Side-chain replacements in a helical minibinder against FliT

A tryptophan sits midway along the largely helical binding site on the bacterial protein FliT, among leucines, valines and glutamines. An 83-residue minibinder lays two helices against this surface. All structures and binding effects described here are predicted by computation, and none is measured in the laboratory.

Target sequence: MSNCYLTCLNLSALMEQAIQKRAWDQLQYLQARWQHEVASCIQTMEAEMERDDVLEKLMRLLEDVQQKTQLLEAAMQALSREHQQQLAGLQKTRTYLRAES

Starting binder sequence: KKKKFRILLRLLIGARKLLVMASKGMPELDNVVKEEISAAKKEKFNDKDRRRQEAEIEPIEELLPRSLDEIKDYFEIVDDILD

This is the structural model for those sequences.
Amino acid sequence: MSNCYLTCLNLSALMEQAIQKRAWDQLQYLQARWQHEVASCIQTMEAEMERDDVLEKLMRLLEDVQQKTQLLEAAMQALSREHQQQLAGLQKTRTYLRAES
Amino acid sequence: KKKKFRILLRLLIGARKLLVMASKGMPELDNVVKEEISAAKKEKFNDKDRRRQEAEIEPIEELLPRSLDEIKDYFEIVDDILD
């Protein structure tokens, strides 16, 4: 269990970096590995649920998911703002060119 | 408590699936944004074509937010359990 848990932590950190850099191809590779390793950890955690350290590890994996969710939301909002800014700039240019014509 | 552990484990299972779905949606969102900007640049010379393309593209704000909102709901439950 410790080996798959440490792998999940490493993959999670790499996914966070990929999200921040908007490296979507790398994110797809990482999340495919991550979901496989998390599934392995889930099976082990259910089998060893009576150990105190298993609850701590479960909460850490939940916190890692929450962190990536926040990063994805921030990336989505940044894309939306950039989209609106670029469209607004193009609209101002069109209005100016038409008025001069 | 065995019940709390099982609830948290089921939340991790669900949140994992939703995070995978959201992660797969990000390149799709990025492509839609690029396509709309490209269409708007062409519109300087082709108003009719721009309006037709915009009608065919789903609003960006609807592609990912549902998955992310559902994950946030899961973490409200997690916070209740941890408190």
């Amino acid at each position: 269990m410790s080996n798959c848990y440490l792998t999940c932590l490493n993959l999670s950190a790499l996914m966070e970096q990929a999200i921040q850099k908007r490296a979507w191809d790398q994110l797809q590779y990482l999340q495919a590995r991550w979901q496989h390793e998390v599934a392995s950890c889930i099976q082990t955690m259910e089998a060893e649920m009576e150990r105190d350290d298993v609850l701590e590890k479960l909460m850490r994996l939940l916190e890692d998911v929450q962190q990536k969710t926040q990063l994805l939301e921030a990336a989505m909002q940044a894309l939306s703002r950039e989209h609106q800014q670029q469209l607004a700039g193009l609209q101002k240019t069109r209005t100016y060119l038409r008025a001069e014509s | 408590k065995k019940k709390k552990f099982r609830i948290l484990l089921r939340l991790l299972i669900g949140a994992r699936k939703l995070l995978v779905m959201a992660s797969k949606g990000m390149p799709e969102l990025d492509n839609v944004v690029k396509e709309e900007i490209s269409a708007a640049k062409k519109e300087k010379f082709n108003d009719k074509d721009r309006r037709r393309q915009e009608a065919e593209i789903e609003p960006i704000e609807e592609l990912l937010p549902r998955s992310l909102d559902e994950i946030k709901d899961y973490f409200e439950i997690v916070d209740d359990i941890l408190d």

Replacements are always in the binder. Each design is compared with the parent sequence, the best one up to that point.

Design 1, I13L+S23G, ranks far lower than the starting sequence. In the parent's first helix, Ile13 touches the target's Ile42, while Ser23 meets Leu27 and forms a backbone hydrogen bond to Gln28. The variant has no reliable pose, so its contacts are unknown, though glycine may destabilize the helix.

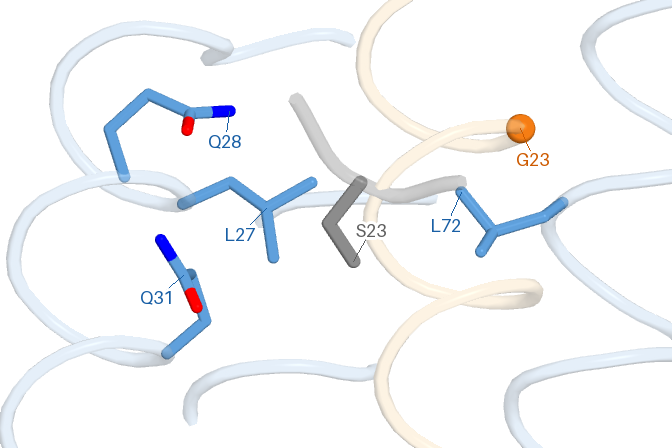
S23G is laid onto the earlier pose near target Leu27, Gln28 and Gln31, with the old side chain gray, the new residue orange and the target blue. Here and below, any dashes link polar atoms that lie close in one sampled model; the text goes by what most predictions agree on, which may be fewer bonds.

With L19F+P27A+E36H, design 2 ranks far higher. Binder Phe19 keeps the leucine's contacts with target Trp34 and Lys68, gives up Val65 and reaches Met15, Thr69 and Leu72, suggesting that the ring fills a broad hydrophobic recess. Ala27, a better helix former than proline, touches target Gln28 instead of Trp24. His36 preserves the hydrogen bond to target His83 and meets Leu87. Their separate contributions are unresolved, and all three carry forward in the new parent sequence.

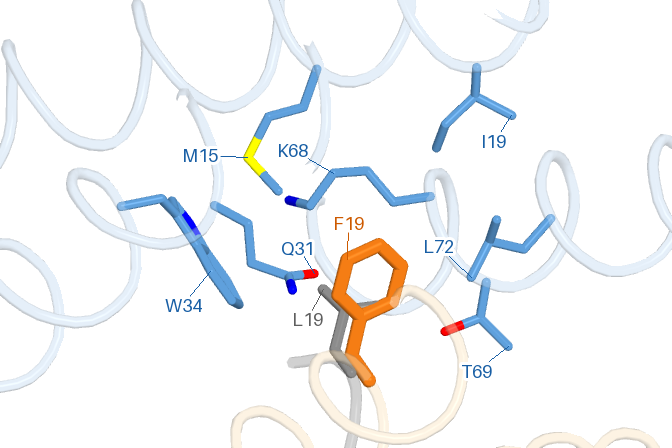
L19F is shown with target Met15, Trp34, Lys68, Thr69 and Leu72.

Computed binding goes down sharply in design 3, R6L+S23D. In this parent, Arg6 forms a salt bridge with target Glu46 and Ser23 hydrogen-bonds to Gln28 and Gln31. The variant cannot be placed with confidence. Leucine cannot form that salt bridge, and aspartate may be costly to bury.

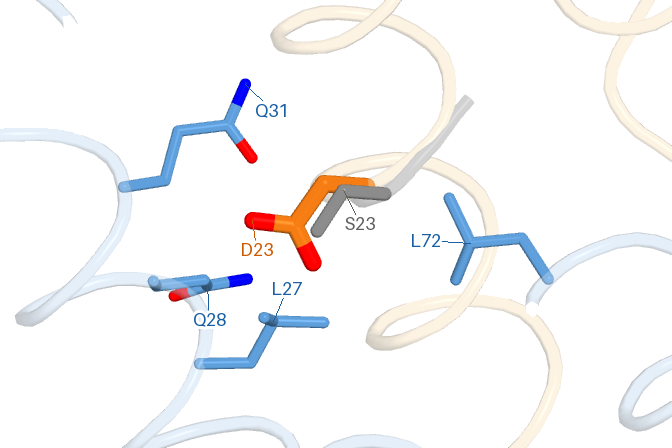
S23D is shown with target Leu27, Gln28, Gln31 and Leu72.

Design 4 carries S23H+V33L and ranks far lower. His23 lies against target Met15, Leu27, Gln31 and Leu72 but forfeits the serine's hydrogen bonds. Leu33 touches target Leu79 as well as His83. The added bulk apparently does not make up for the lost polar contacts.

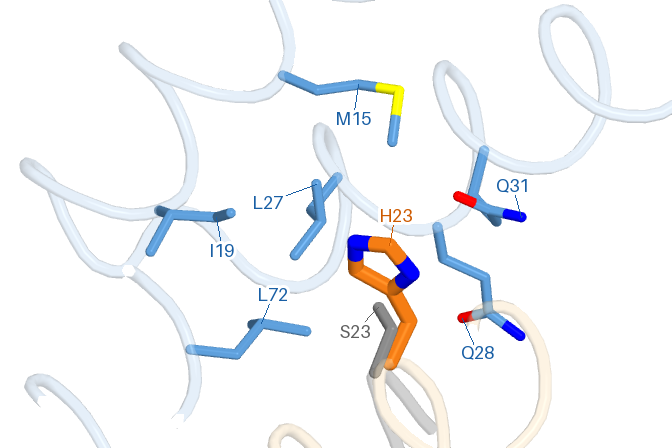
S23H is shown with target Met15, Leu27, Gln31 and Leu72.

For design 5, F5Y+M26V, computed binding goes up. Tyr5 retains the phenylalanine's packing against target Met45, Met49, Val54 and Leu58, releases Leu55 and adds a hydrogen bond to the Met45 backbone. Val26 keeps target Trp24 and Leu72 but no longer reaches Ala75, Met76 or Leu79. The new bond is a plausible source of the gain, although neither replacement is tested alone. Both are kept, and this becomes the parent sequence.

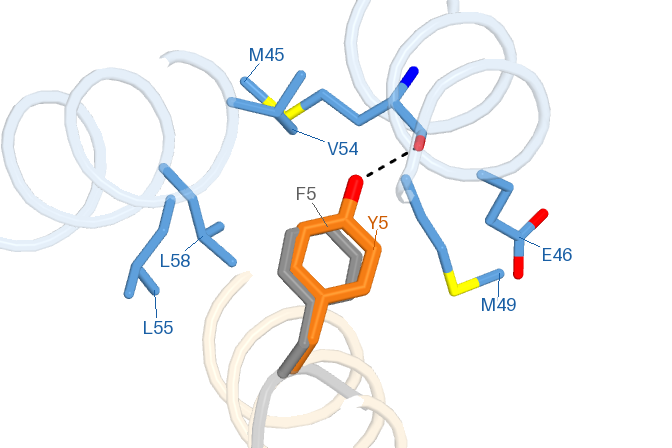
F5Y is shown with target Met45, Met49, Val54 and Leu58.

L68F+K72R, design 6, ranks lower. On the second helix, Phe68 adds target Thr69 to the leucine's contacts with Leu72, Glu73 and Met76, and Arg72 preserves the salt bridge to Glu73. These local contacts do not explain the decline, though the distant Tyr5 loses its hydrogen bond.

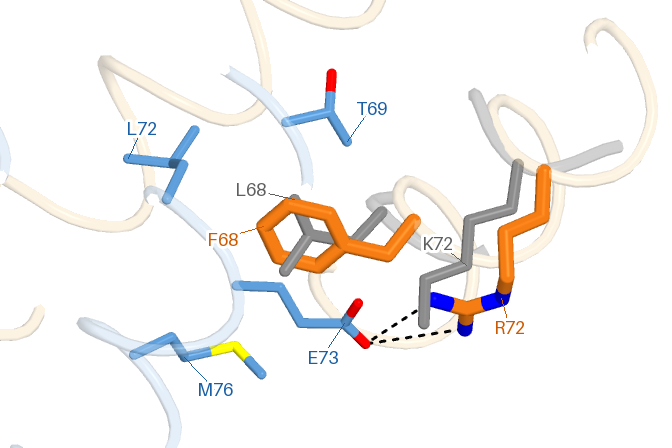
L68F and K72R are shown with target Thr69, Leu72, Glu73 and Met76.

Design 7 combines R10K+I13L+V33Q and ranks far lower. Position 10 has no steady target contact with either side chain, Leu13 still meets target Ile42, and Gln33 still meets Leu79 and His83. A polar amide may suit that leucine less well than valine does. The binder's Leu9 also loses target Met45 and Leu58.

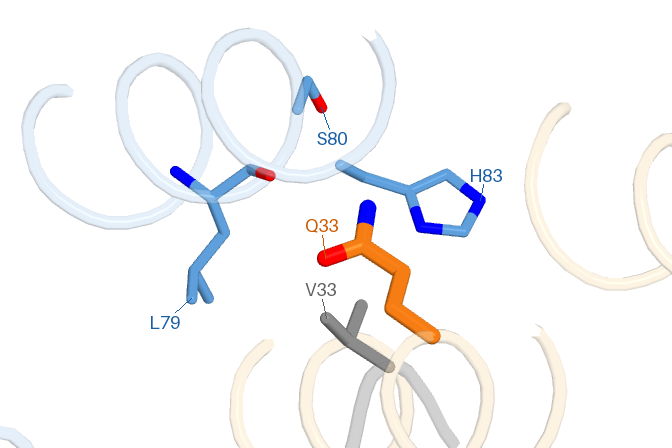
V33Q is shown with target Leu79, Ser80 and His83.

Computed binding goes down with K2A+R16S in design 8. Ala2 only grazes target Met49, which the lysine rests against. Arg16 spans target Trp34, Gln35 and Val38 and hydrogen-bonds to the Gln35 backbone, whereas serine reaches only Trp34. It is probably too short to bridge this stretch.

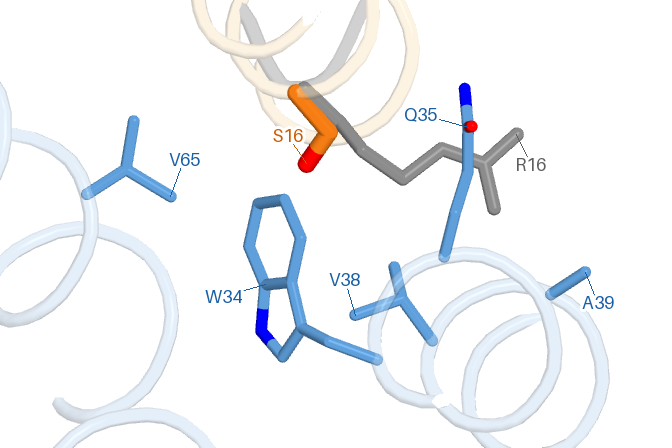
R16S is shown with target Trp34, Gln35 and Val38.

Design 9, L9M+V33Q, ranks lower than the parent sequence. Met9 extends beyond the leucine's partners, target Ile42, Met45 and Leu58, to Glu46 and Met49, while Gln33 keeps the valine's neighbors. The binder's Tyr5 loses Met45 and Leu58, so the longer methionine may compete with it for space.

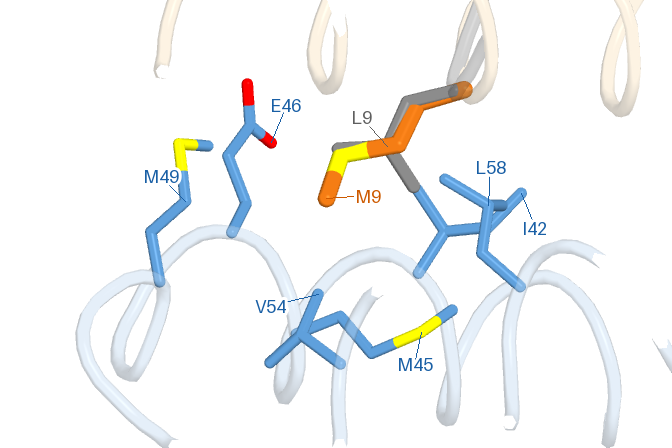
L9M is shown with target Ile42, Met45, Glu46, Met49 and Leu58.

In design 10, V33Q+K72R, computed binding goes down steeply. Arg72 maintains the salt bridge to target Glu73, but Gln33 touches only His83 and leaves Leu79. The binder's nearby Leu29 also loses target Met76, suggesting that this hydrophobic patch loosens.

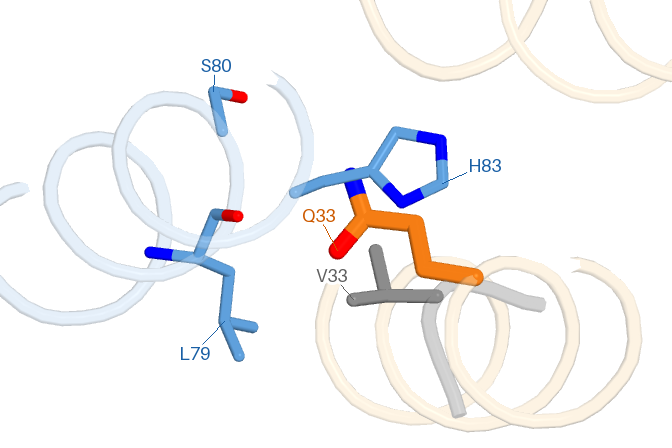
V33Q is shown with target Leu79, Ser80 and His83.

R16A+S23G places design 11 far lower in the ranking. Ala16 retains only target Trp34, losing the arginine's packing and hydrogen bond at Gln35 and its contact with Val38. Gly23 gives up the hydrogen bond to target Gln31 and merely brushes Leu72. Removing both polar anchors probably weakens the middle of the interface.

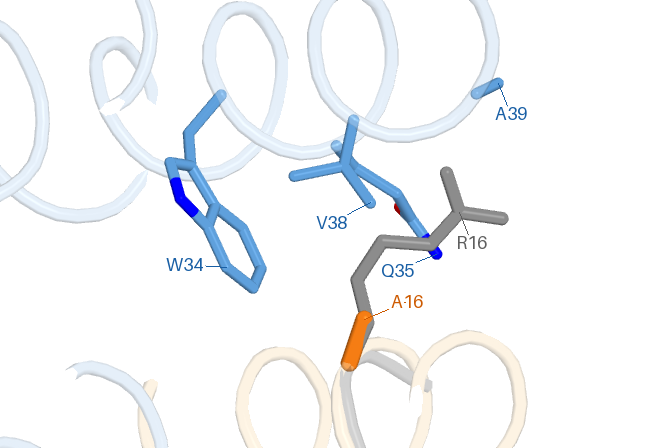
R16A is shown with target Trp34, Gln35 and Val38.

Design 12, V20I+V33M+F75Q, ranks far lower. Ile20 adds target Trp34 to Gln31 and Gln35, and Met33 adds Ser80 to Leu79 and His83. On the second helix, Phe75 covers target Leu62, Val65 and Gln66, whereas Gln75 hardly reaches Glu63 and Gln66. Losing that aromatic cover is the likeliest cost.

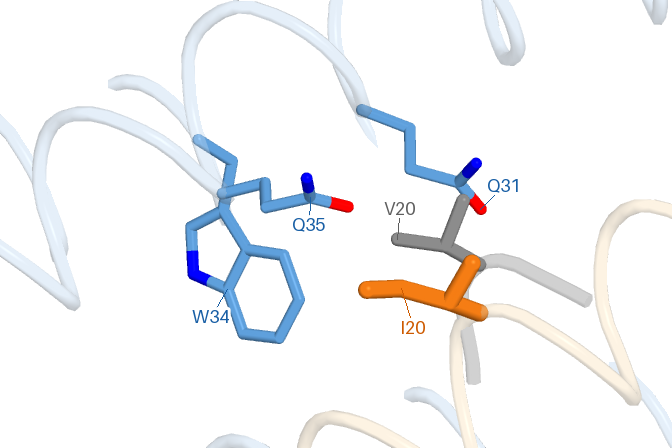
V20I is shown with target Gln31, Trp34 and Gln35.

With Y5I+K17P+V33Q, design 13 ranks far lower. Ile5 touches target Met49, Val54 and Leu55 but loses Leu58 and both the packing and hydrogen bond at Met45. Position 17 has no steady target contact before or after, yet proline could distort the first helix. Gln33 keeps its neighbors, while binder Leu29 loses target Met76 and Leu79.

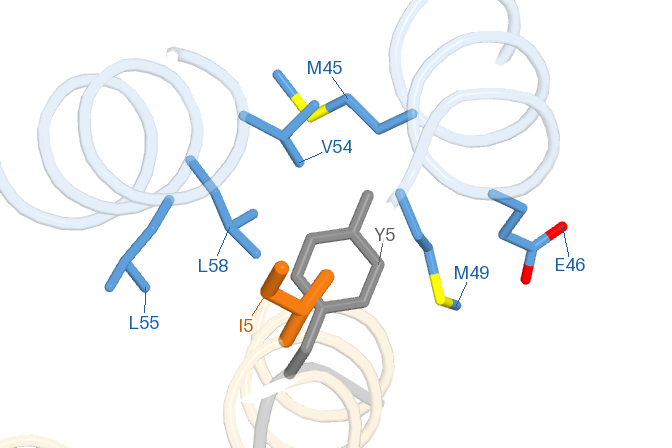
Y5I is shown with target Met45, Met49, Val54, Leu55 and Leu58.

Computed binding goes far down for design 14, R50E+V78I. Arg50 rests against target Leu87, whereas Glu50 finds no lasting partner. Ile78 keeps target Met59 but loses the valine's contact with Leu62. Both ends of the second helix shed packing, although these modest changes do not readily explain so large a drop.

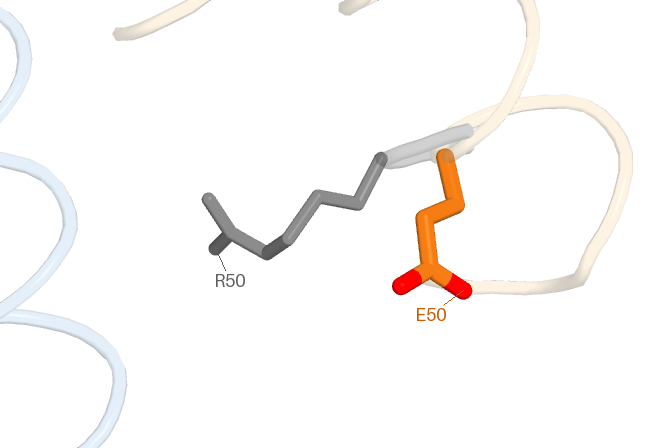
R50E is shown with the old binder laid onto the new pose and no target residue close enough to be drawn.

Design 15 introduces L12W+I57A and ranks far lower. Leu12 sits among target Val38, Ile42, Leu58, Leu61 and Leu62. Tryptophan keeps these and adds Trp34, but the pose shifts and the binder's Leu8 and Leu9 lose contacts, suggesting that the indole is too large. Ala57 also lacks the isoleucine's contact with target His83.

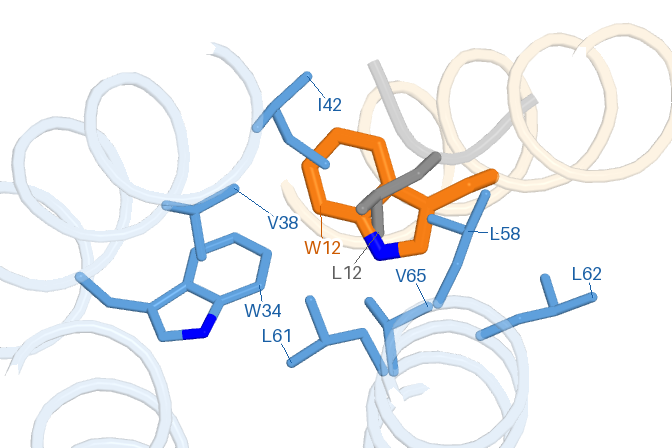
L12W is shown with target Trp34, Val38, Ile42, Leu58, Leu61 and Leu62.

Y5F+L29Y+I37T, design 16, ranks far lower. Phe5 regains target Leu55 but has no hydroxyl to bond with the Met45 backbone. Tyr29 keeps target Leu79 and trades Met76 for Ser80, while Thr37 adds a hydrogen bond at Gln86, already the isoleucine's partner. The reversion is consistent with a role for the hydroxyl at position 5, but poorer packing at position 29 could also contribute.

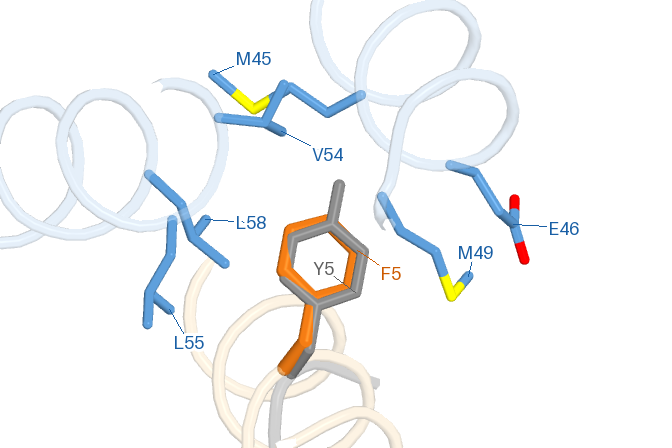
Y5F is shown with target Met45, Met49, Val54, Leu55 and Leu58.

A large fall in computed binding accompanies L9F+R16T+A22M in design 17. Phe9 adds target Glu46 to the leucine's contacts, but binder Tyr5 loses Met45 and Leu58, as it does beside Met9. Thr16, like the other short replacements for arginine, reaches only target Trp34. Met22 meets target Thr69, where alanine only skims Leu72. Crowding at position 9 and lost reach at 16 may both matter.

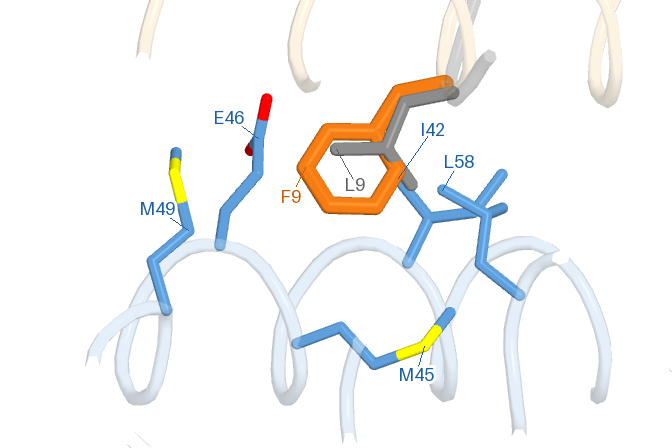
L9F is shown with target Ile42, Met45, Glu46 and Leu58.

Design 18, A27G+R50V+L64F, ranks far lower. Gly27 retains little of the alanine's contact with target Trp24 and may loosen the helix. Val50 touches target Arg94 instead of Leu87, and Phe64 meets Met76 just as leucine does. Farther away, binder Leu9 loses target Ile42. The contacts single out no one cause.

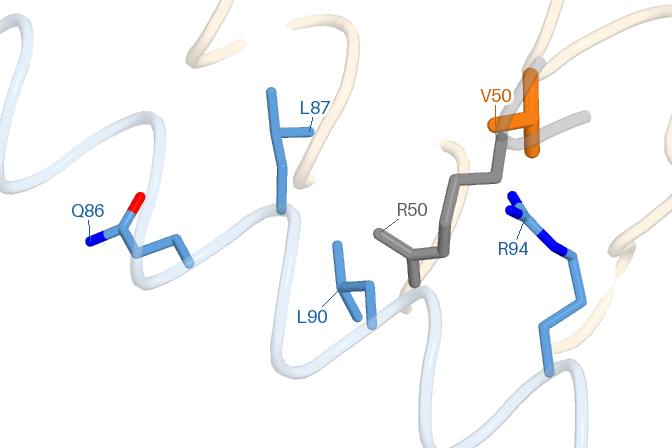
R50V is shown with target Gln86, Leu87, Leu90 and Arg94.

For design 19, L12W+A27K, computed binding goes down markedly. Lys27 keeps target Trp24 and adds a salt bridge to Asp25 and a hydrogen bond to Gln28. Trp12 has the same partners as leucine, but binder Leu9 loses target Met45 and Leu58, and Tyr5 loses its hydrogen bond. Crowding by the tryptophan again seems plausible, and may mask any benefit from the lysine.

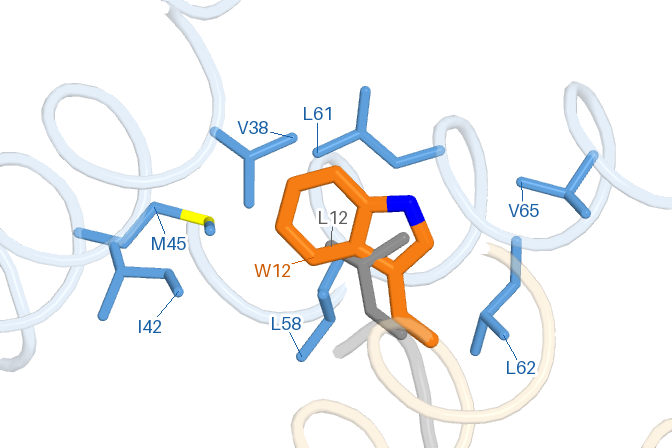
L12W is shown with target Val38, Ile42, Leu58, Leu61 and Leu62.

The best overall is design 5, which carries F5Y+L19F+M26V+P27A+E36H relative to the starting sequence. It ranks far higher than the start, and its interface is predicted with confidence.

Final binder sequence: KKKKYRILLRLLIGARKLFVMASKGVAELDNVVKEHISAAKKEKFNDKDRRRQEAEIEPIEELLPRSLDEIKDYFEIVDDILD

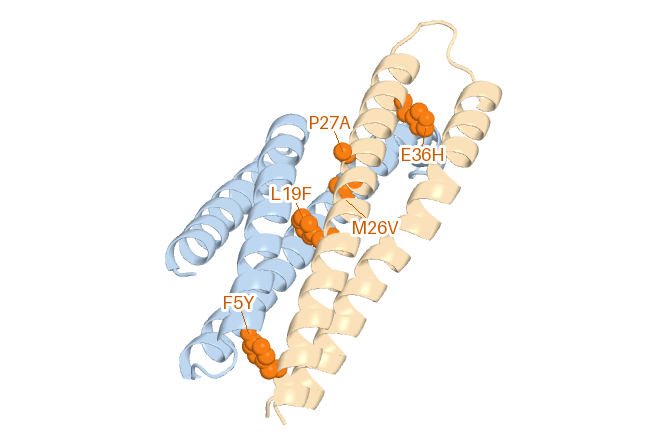
The final complex is shown with the target pale blue, the binder pale orange and the side chains that differ from the start as orange spheres.

Because every design changes several positions, preferences for single residues remain inferences. On the first helix, the predictions favor leucines at 8, 9 and 12 against the target's hydrophobic stretch from Val38 to Leu62, with tyrosine at 5 beside Met45. They favor a long arginine at 16 across target Trp34 and Gln35, phenylalanine at 19 between Met15, Trp34 and Leu72, and a small hydrogen-bonding serine at 23 by Gln31. Compact nonpolar residues at 26, 27, 29 and 33 cover target Trp24, Met76 and Leu79, and histidine at 36 bonds to His83. On the second helix, the favored design places Leu68 against target Met76, Lys72 opposite Glu73 and Phe75 over Leu62 and Val65.

The predictions disfavor designs with larger side chains at 9 or 12, short ones at 16, glutamine at 33 or 75, or glycine or proline introduced into the first helix, as well as every replacement tried at 23. Against this target, they favor side chains that fit without displacing their neighbors over those that simply touch more of the surface.